# Mutating a helical minibinder against Bcl-2-like protein 2

The surface covered by the binder was a long, mostly helical groove on bovine Bcl-2-like protein 2. Aromatic and aliphatic side chains lined its floor, while arginines and acidic residues ran along its edges. The binder had 64 residues in two helices, the second making most of the contacts. All structures and binding outcomes here were computed by a model, and none was measured at the bench.

Target sequence: ATPASAPDTRALVADFVGYKLRQKGYVCGAGPGEGPAADPLHQAMRAAGDEFETRFRRTFSDLAAQLHVTPGSAQQRFTQVSDELFQGGPNWGRLVAFFVFGAALCAESVNKEMEPLVGQVQEWMVAYLETRLADWIHSSGGWAEFTALYGDGALEEARRLREGNWASVRTVLTGAVALGALVTVGAFFASK

Starting binder: MEELKKEIKELYKKEKEMKKIYEEKKEKGEDTLKAREFYINVEEDLIETLLKFIIEKFKKEDNQ

Backbone model:
Amino acid sequence: ATPASAPDTRALVADFVGYKLRQKGYVCGAGPGEGPAADPLHQAMRAAGDEFETRFRRTFSDLAAQLHVTPGSAQQRFTQVSDELFQGGPNWGRLVAFFVFGAALCAESVNKEMEPLVGQVQEWMVAYLETRLADWIHSSGGWAEFTALYGDGALEEARRLREGNWASVRTVLTGAVALGALVTVGAFFASK
Amino acid sequence: MEELKKEIKELYKKEKEMKKIYEEKKEKGEDTLKAREFYINVEEDLIETLLKFIIEKFKKEDNQ
């Protein structure tokens, strides 16, 4: 099987959206996203999405407010945000943001009494993943690479750095890159 | 808008450099823990800035 065919994209999207809608109290009972995730990929995406929402809560709230979702505008807004998000090329973090945004659009659709849009948004997410992003996902090591990068406590370790001295490190790295001091950046990583 | 575009451009450069370091260590079989942490943090900074840019773009369109 190819990396793109090993996980079910539809199942991943359904699990994540279901999980996020349950967190917000819009869905209950049996169904996608209920309980612990059995698939490590699903759990890694849930964990990454929770971290993104915790860190970017105000930003995602502001984005949702600006969408002005209607039945006629929802697909266009989804596509506009997705295209902007991936304009500089895909990567795994932007894929997490894509999932969080899709779930937020689903939540907004429920909030505006347009529950049928939830299924449609999920279909748009699956289509986007399978057409616009599939080649990148495959060439980047598939969803297994995402799980390796974002699983096993990786987000906790990144948060620890961020809470510690990341602001100072970020300033030094930005200055070094701006001045073309790649040797200094490389030496920094070599010392640890 | 222009401030955010400049910041995004700088963050793309930083993301490319951190990704390169991570991949070089991974390829050599070296410890990737620190490089992975830095790469994730740079990517999250980039994503936050991108989201702010998208919001400002929509605000501008709505005011047209």
């Amino acid at each position: 099987a190819t990396p793109a065919s090993a996980p079910d994209t539809r199942a991943l999207v359904a699990d994540f959206v279901g999980y996020k809608l349950r967190q917000k109290g819009y869905v209950c009972g049996a169904g996608p996203g209920e309980g612990p995730a059995a698939d490590p990929l699903h759990q890694a995406m849930r964990a990454a999405g929770d971290e993104f929402e915790t860190r970017f809560r105000r930003t995602f709230s502001d984005l949702a407010a600006q969408l002005h979702v209607t039945p006629g505008s929802a697909q266009q807004r989804f596509t506009q945000v997705s295209d902007e998000l991936f304009q500089g090329g895909p990567n795994w973090g932007r894929l997490v943001a894509f999932f969080v945004f899709g779930a937020a659009l689903c939540a907004e659709s429920v909030n505006k009494e347009m529950e049928p849009l939830v299924g449609q948004v999920q279909e748009w997410m699956v289509a986007y993943l399978e057409t616009r992003l599939a080649d990148w996902i495959h060439s980047s090591g598939g969803w297994a690479e995402f799980t390796a990068l974002y699983g096993d406590g990786a987000l906790e370790e990144a948060r620890r750095l961020r809470e510690g001295n990341w602001a100072s490190v970020r300033t030094v790295l930005t200055g070094a890159v701006a001045l073309g001091a790649l040797v200094t950046v490389g030496a920094f990583f070599a010392s640890k | 808008m222009e401030e955010l575009k400049k910041e995004i451009k700088e963050l793309y450069k930083k993301e490319k450099e951190m990704k390169k370091i991570y991949e070089e260590k991974k390829e050599k079989g070296e410890d990737t823990l620190k490089a992975r942490e830095f790469y994730i943090n740079v990517e999250e900074d980039l994503i936050e800035t991108l989201l702010k840019f998208i919001i400002e773009k929509f605000k501008k369109e709505d005011n047209q």

Each step applied several mutations to the incumbent, the best design so far, so its outcome belonged to the whole set. Mutations always refer to the binder, and target residues are marked as such.

Step 1. K34I/F38R/I47A/E48N altered the second helix. K34 had grazed the target's C-terminal end, and F38 had nestled among target L161, W166, V169, F188 and F189. I47 had touched target F52, G93, R94 and A97, and E48 had formed a salt bridge with target R55. Predicted affinity rose, and the variant became the incumbent. N48 hydrogen-bonded to target T59 and A47 stayed against target F52 and R94, while I34 made little contact and R38 none that lasted. Binder E43 gained hydrogen bonds to target G93 and Y150, so the smaller alanine may have let the helix settle differently.

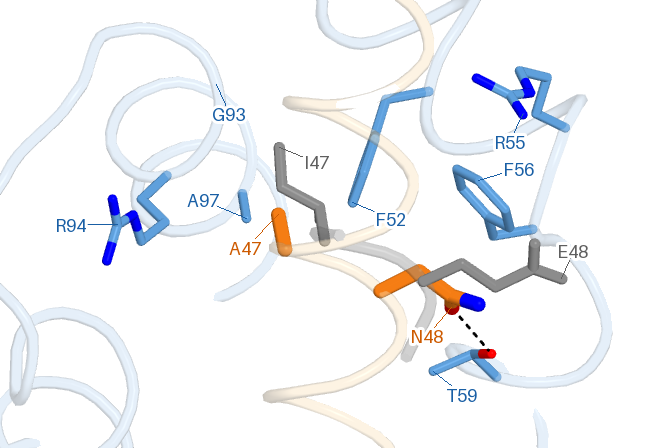
I47A and E48N near target F52, R55, T59 and R94, with old side chains gray, new ones orange and target residues blue. The close-ups each come from a single predicted structure, whose polar contacts are dashed; the text counts only contacts that most of the models share.

Step 2. Before E43M/E44H/F58L, E43 had hydrogen-bonded to target G93 and Y150, E44 had paired with target R55 close to target E51, and F58 had touched target Q66, R77, Q80 and V81. The result was a far better predicted binder and was carried forward. M43 lay against target N91 and G93, H44 met target F52 and hydrogen-bonded to target Y150, and L58 touched target L67 and Q80. Removing two carboxylates from the groove plausibly lowered the cost of shedding water and eased repulsion from target E51.

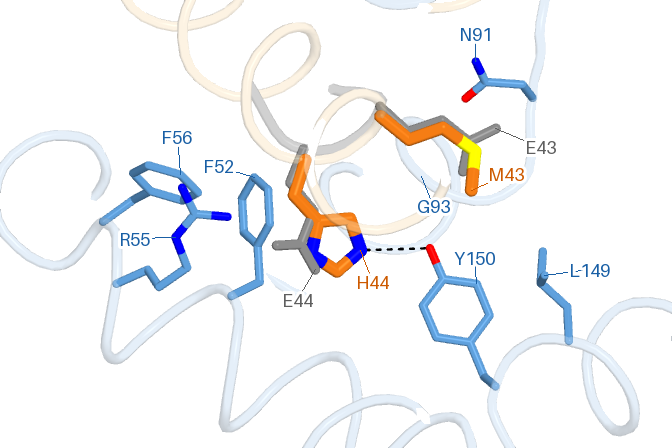
E44H and E43M beside target F52, R55, N91, G93 and Y150.

Step 3. E37G/I55T replaced a glutamate resting against target E157 and A158 and an isoleucine touching target L63. The pair was predicted to strengthen binding and joined the incumbent. G37 only brushed the target, T55 reached target D62, L63 and Q66, and binder R36 added hydrogen bonds to the target backbone at L149 and G151. Glycine usually costs helix stability, but losing an acid beside target E157 may have outweighed that.

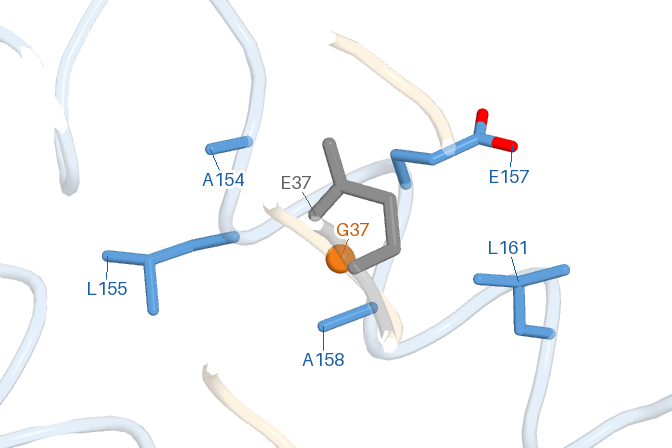
E37G opposite target A154, E157, A158 and L161.

Step 4. In Y12E/L50I/D62N, the outgoing tyrosine had skimmed target G88 and R94, the leucine had touched target L85 and R94, and the aspartate had hydrogen-bonded to target Q66 and H68. Predicted affinity rose slightly, and all three mutations were kept. E12 formed a salt bridge with target R94, I50 retained the leucine's partners, and N62 added a hydrogen bond to the backbone of target Q66. Either new polar contact could have supplied the small gain.

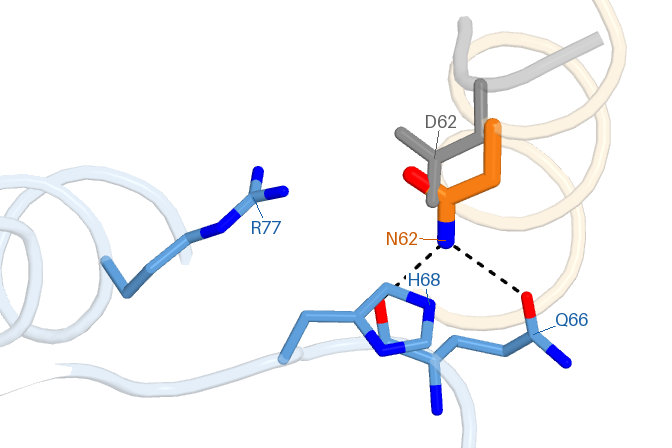
Binder D62N near target Q66, H68 and R77.

Step 5. N41I/K52M removed an asparagine that hydrogen-bonded to target R162 and the backbone of target A158, along with a lysine that scarcely reached target T59. Predicted affinity stayed about level, so the incumbent remained. I41 leaned against target A158, L161 and R162, while M52 was still peripheral. Nonpolar contact may have made up for the lost hydrogen bonds.

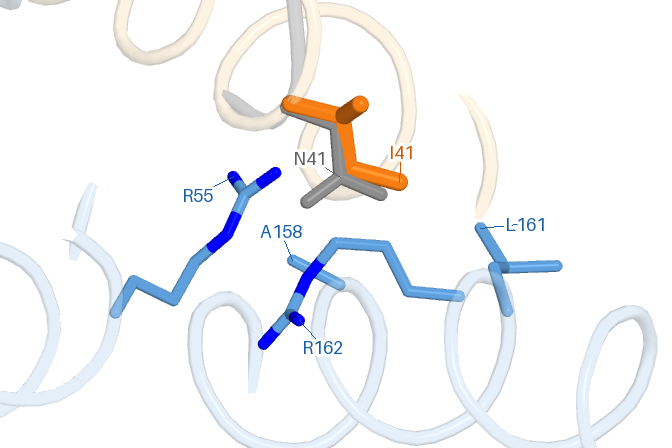
N41I with target R55, A158, L161 and R162.

Step 6. N41Y/N62S exchanged two hydrogen-bonding asparagines, one facing target A158 and R162, the other target Q66 and H68. The pair was predicted to be harmless but was not adopted. Y41 touched target R55, L161 and R162, whereas S62 lost the hydrogen bonds at its site. New contacts between the first binder helix and target G180, T184 and A187 perhaps offset the losses.

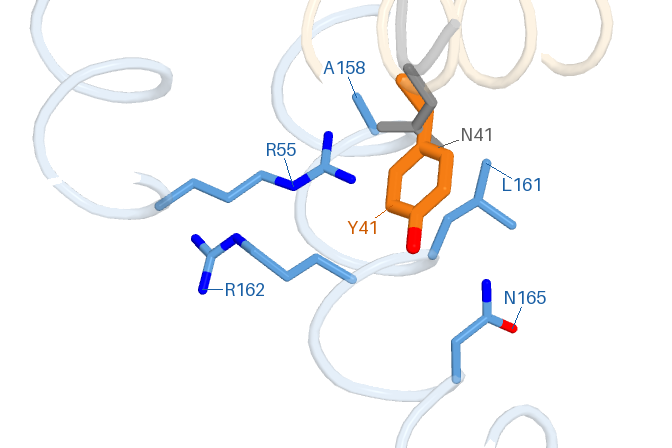
N41Y among target R55, L161, R162 and N165.

Step 7. E15S/M43I/H44W changed E15, at the fringe of target N91; M43, against target N91, W92, G93 and Y150; and H44, against target F52 and Y150. The variant was neither a better nor a poorer predicted binder, and the incumbent stood. S15 had no stable partner, and I43 kept most of the methionine's contacts. W44 extended to target A48, F56 and L155, but binder D45 lost its salt bridge to target R55, which may have cancelled the benefit.

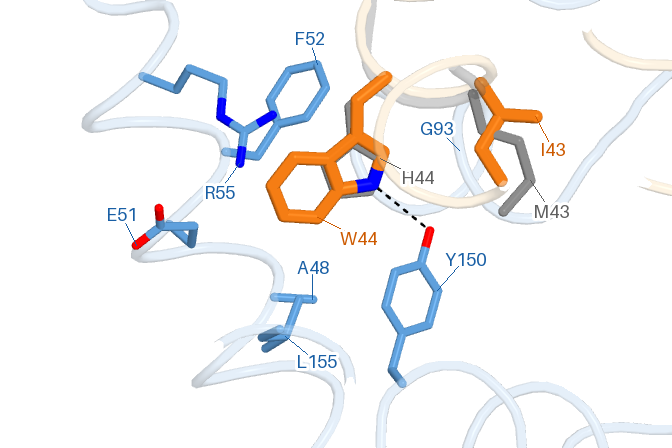
H44W and M43I with target A48, F52, G93, Y150 and L155.

Step 8. N41L/H44Q/T55V acted on side chains that had met target A158 and R162, F52 and Y150, and D62 and L63, respectively. Predicted binding hardly moved, and nothing was carried forward. L41 touched target R162, Q44 hydrogen-bonded to target R55 instead of Y150, and V55 kept the threonine's neighbors. Apparently neither the histidine ring nor the threonine hydroxyl was essential.

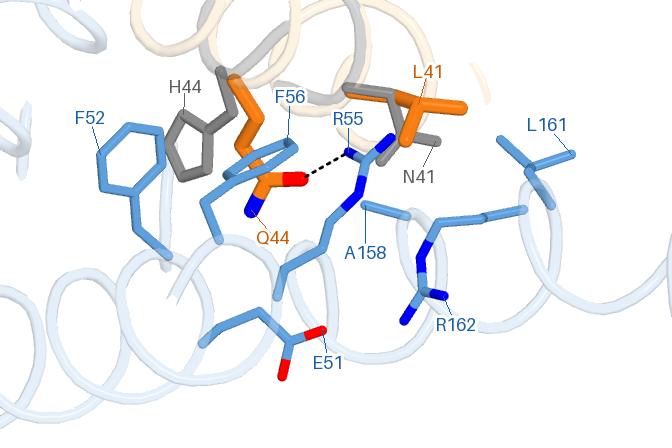
H44Q and N41L near target F52, R55, A158 and R162.

Step 9. Ahead of N41E/M43Q/N48E/L58F, N41 had bonded to target A158 and R162, M43 had covered target N91 to G93 and Y150, N48 had bonded to target T59, and L58 had touched target Q66 and L67. The set was predicted to destabilize the complex and was dropped. Yet E41 formed salt bridges with target R55 and R162, Q43 bonded to the target backbone, E48 still bonded to target T59, and F58 reached target R77, Q80 and V81. These contacts did not readily explain the loss, though burying more polar groups may have cost more than it returned.

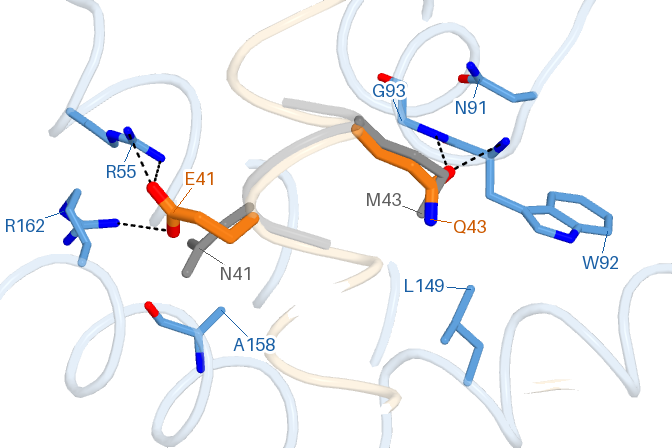
M43Q and N41E beside target R55, W92, G93 and R162.

Step 10. R36T/R38M/N48F replaced R36, hydrogen-bonded to the target backbone at A148, L149 and G151; R38, loosely near target L161; and N48, bonded to target T59. Predicted affinity fell slightly, leaving the incumbent in place. T36 touched only target L149, M38 remained marginal, and F48 lay against target F56 and T59 without a hydrogen bond. The missing bonds at binder positions 36 and 48 were a likely cause.

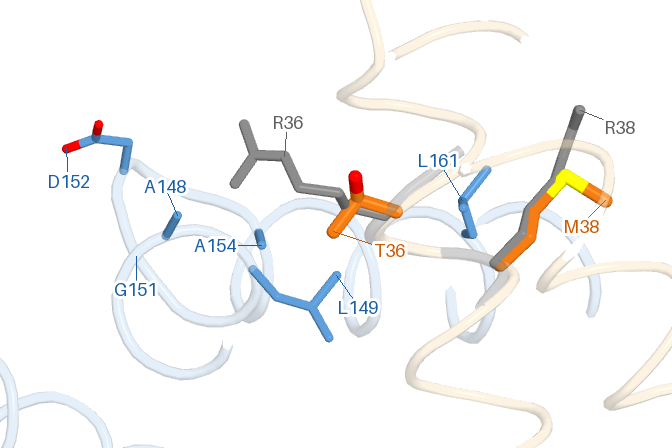
R36T and R38M with target A148, L149, G151 and L161.

Step 11. H44E/I50P altered the histidine beside target F52 and Y150 and the isoleucine against target L85 and R94. The mutations were predicted to weaken binding and were discarded. E44 paired with target R55 and R162 but sat near the like charge of target E51. P50 touched target E84 and L85, and binder E12 lost its salt bridge. Repulsion could have been responsible, as could proline, which interrupts a helix's backbone hydrogen bonds.

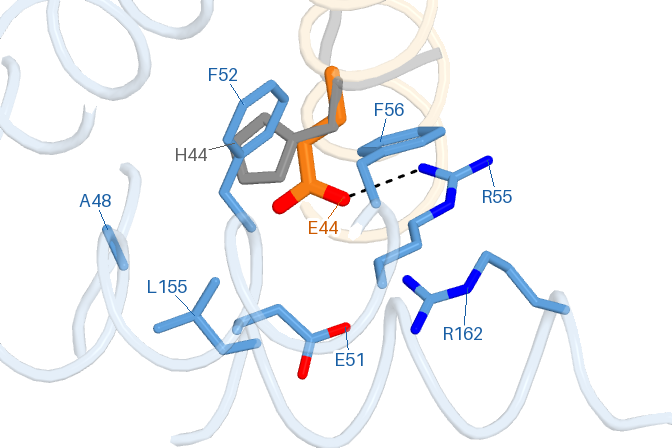
H44E among target E51, F52, R55 and R162.

Step 12. K52S/F53Y/I54L involved two residues that only grazed target T59 and E84, respectively, and an isoleucine against target V81 and E84. Predicted affinity was essentially unchanged, as was the incumbent. L54 additionally reached target L63, while S52 and Y53 stayed at the margin. Two peripheral changes and a conservative one probably left the fit much as it was.

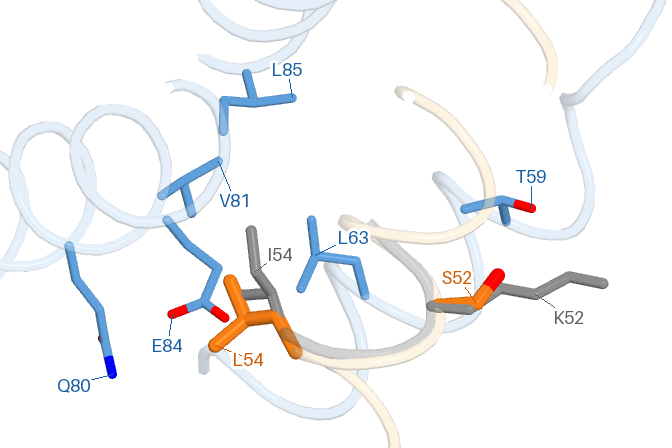
I54L and K52S near target T59, L63, V81 and E84.

Step 13. R36K/N41I/H44F replaced three hydrogen-bonding residues, whose partners had been the target backbone around L149, target A158 and R162, and target Y150. This gave a comparable predicted binder, which was not retained. K36 kept one backbone bond and paired with target D152, I41 again met target L161, and F44 spread across target A48, F52, F56, V96 and Y150. As with tryptophan, wider contact came with the loss of the salt bridge from binder D45 to target R55, perhaps an even trade.

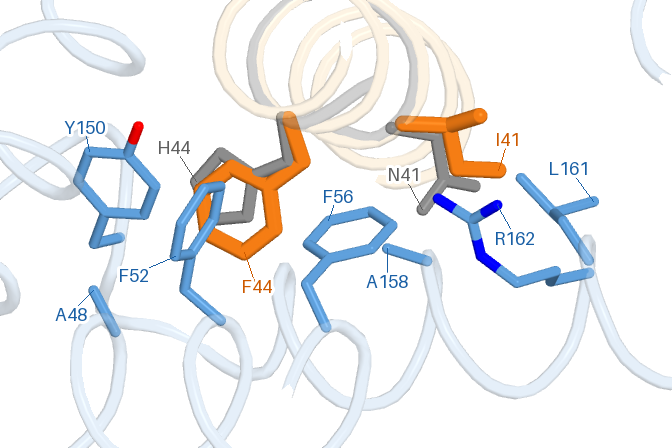
H44F and N41I with target F52, F56, Y150, L161 and R162.

Step 14. E15D/N41L/K52R changed the asparagine bonded to target A158 and R162, plus two residues in faint contact with target N91 and T59. The set was predicted to be neither helpful nor harmful, and the incumbent held. D15 hydrogen-bonded to target N91, L41 rested against target R162, and R52 barely engaged. Small gains and losses at the rim seemingly balanced.

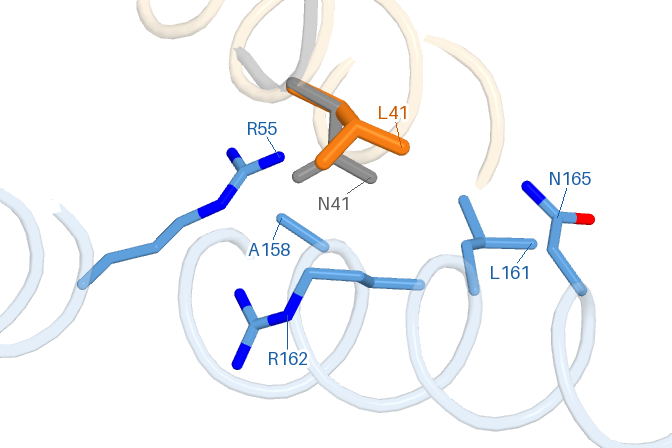
N41L beside target R55, A158, L161 and R162.

The best design was the incumbent from step 4, which carried all the mutations of steps 1 to 4. It was a far better predicted binder than the start, with a confidently modelled interface.

Final binder: MEELKKEIKELEKKEKEMKKIYEEKKEKGEDTLIARGRYINVMHDLANTILKFITEKLKKENNQ

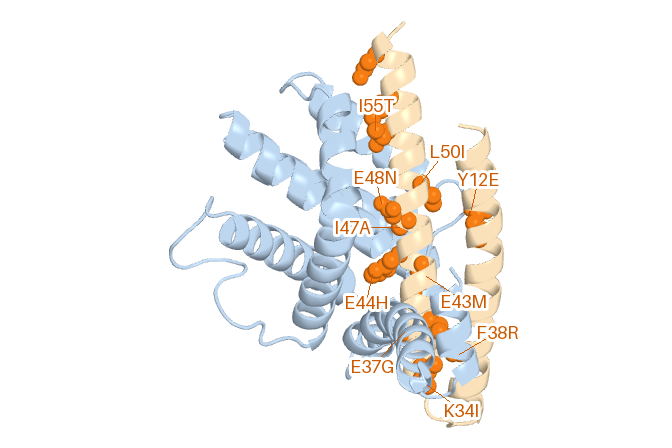
The whole final complex, with the target pale blue, the binder pale orange and side chains that differ from the start as orange spheres.

For this target, the predictions favored a helix with an uncharged central face. Binder M43 and H44 met target G93, F52 and Y150, followed by a small A47 and an N48 hydrogen-bonded to target T59. Aliphatic residues at binder positions 50, 51, 54 and 58 continued along the groove. At the edges, the favored design placed R36 against the target backbone and N62 beside target Q66 and H68, and paired E12, D45 and K57 with target R94, R55 and E84.

In the combinations tried, binder position 44 accepted histidine, glutamine, phenylalanine or tryptophan, position 43 accepted methionine or isoleucine, and position 41 took several uncharged residues. Positions 15 and 52 appeared permissive. The predictions disfavored sets with glutamate at 37, 41, 43, 44 or 48, phenylalanine at 58 or proline at 50, and mildly disfavored losing the hydrogen bonds at 36 and 48 together, although none of these mutations was tested alone.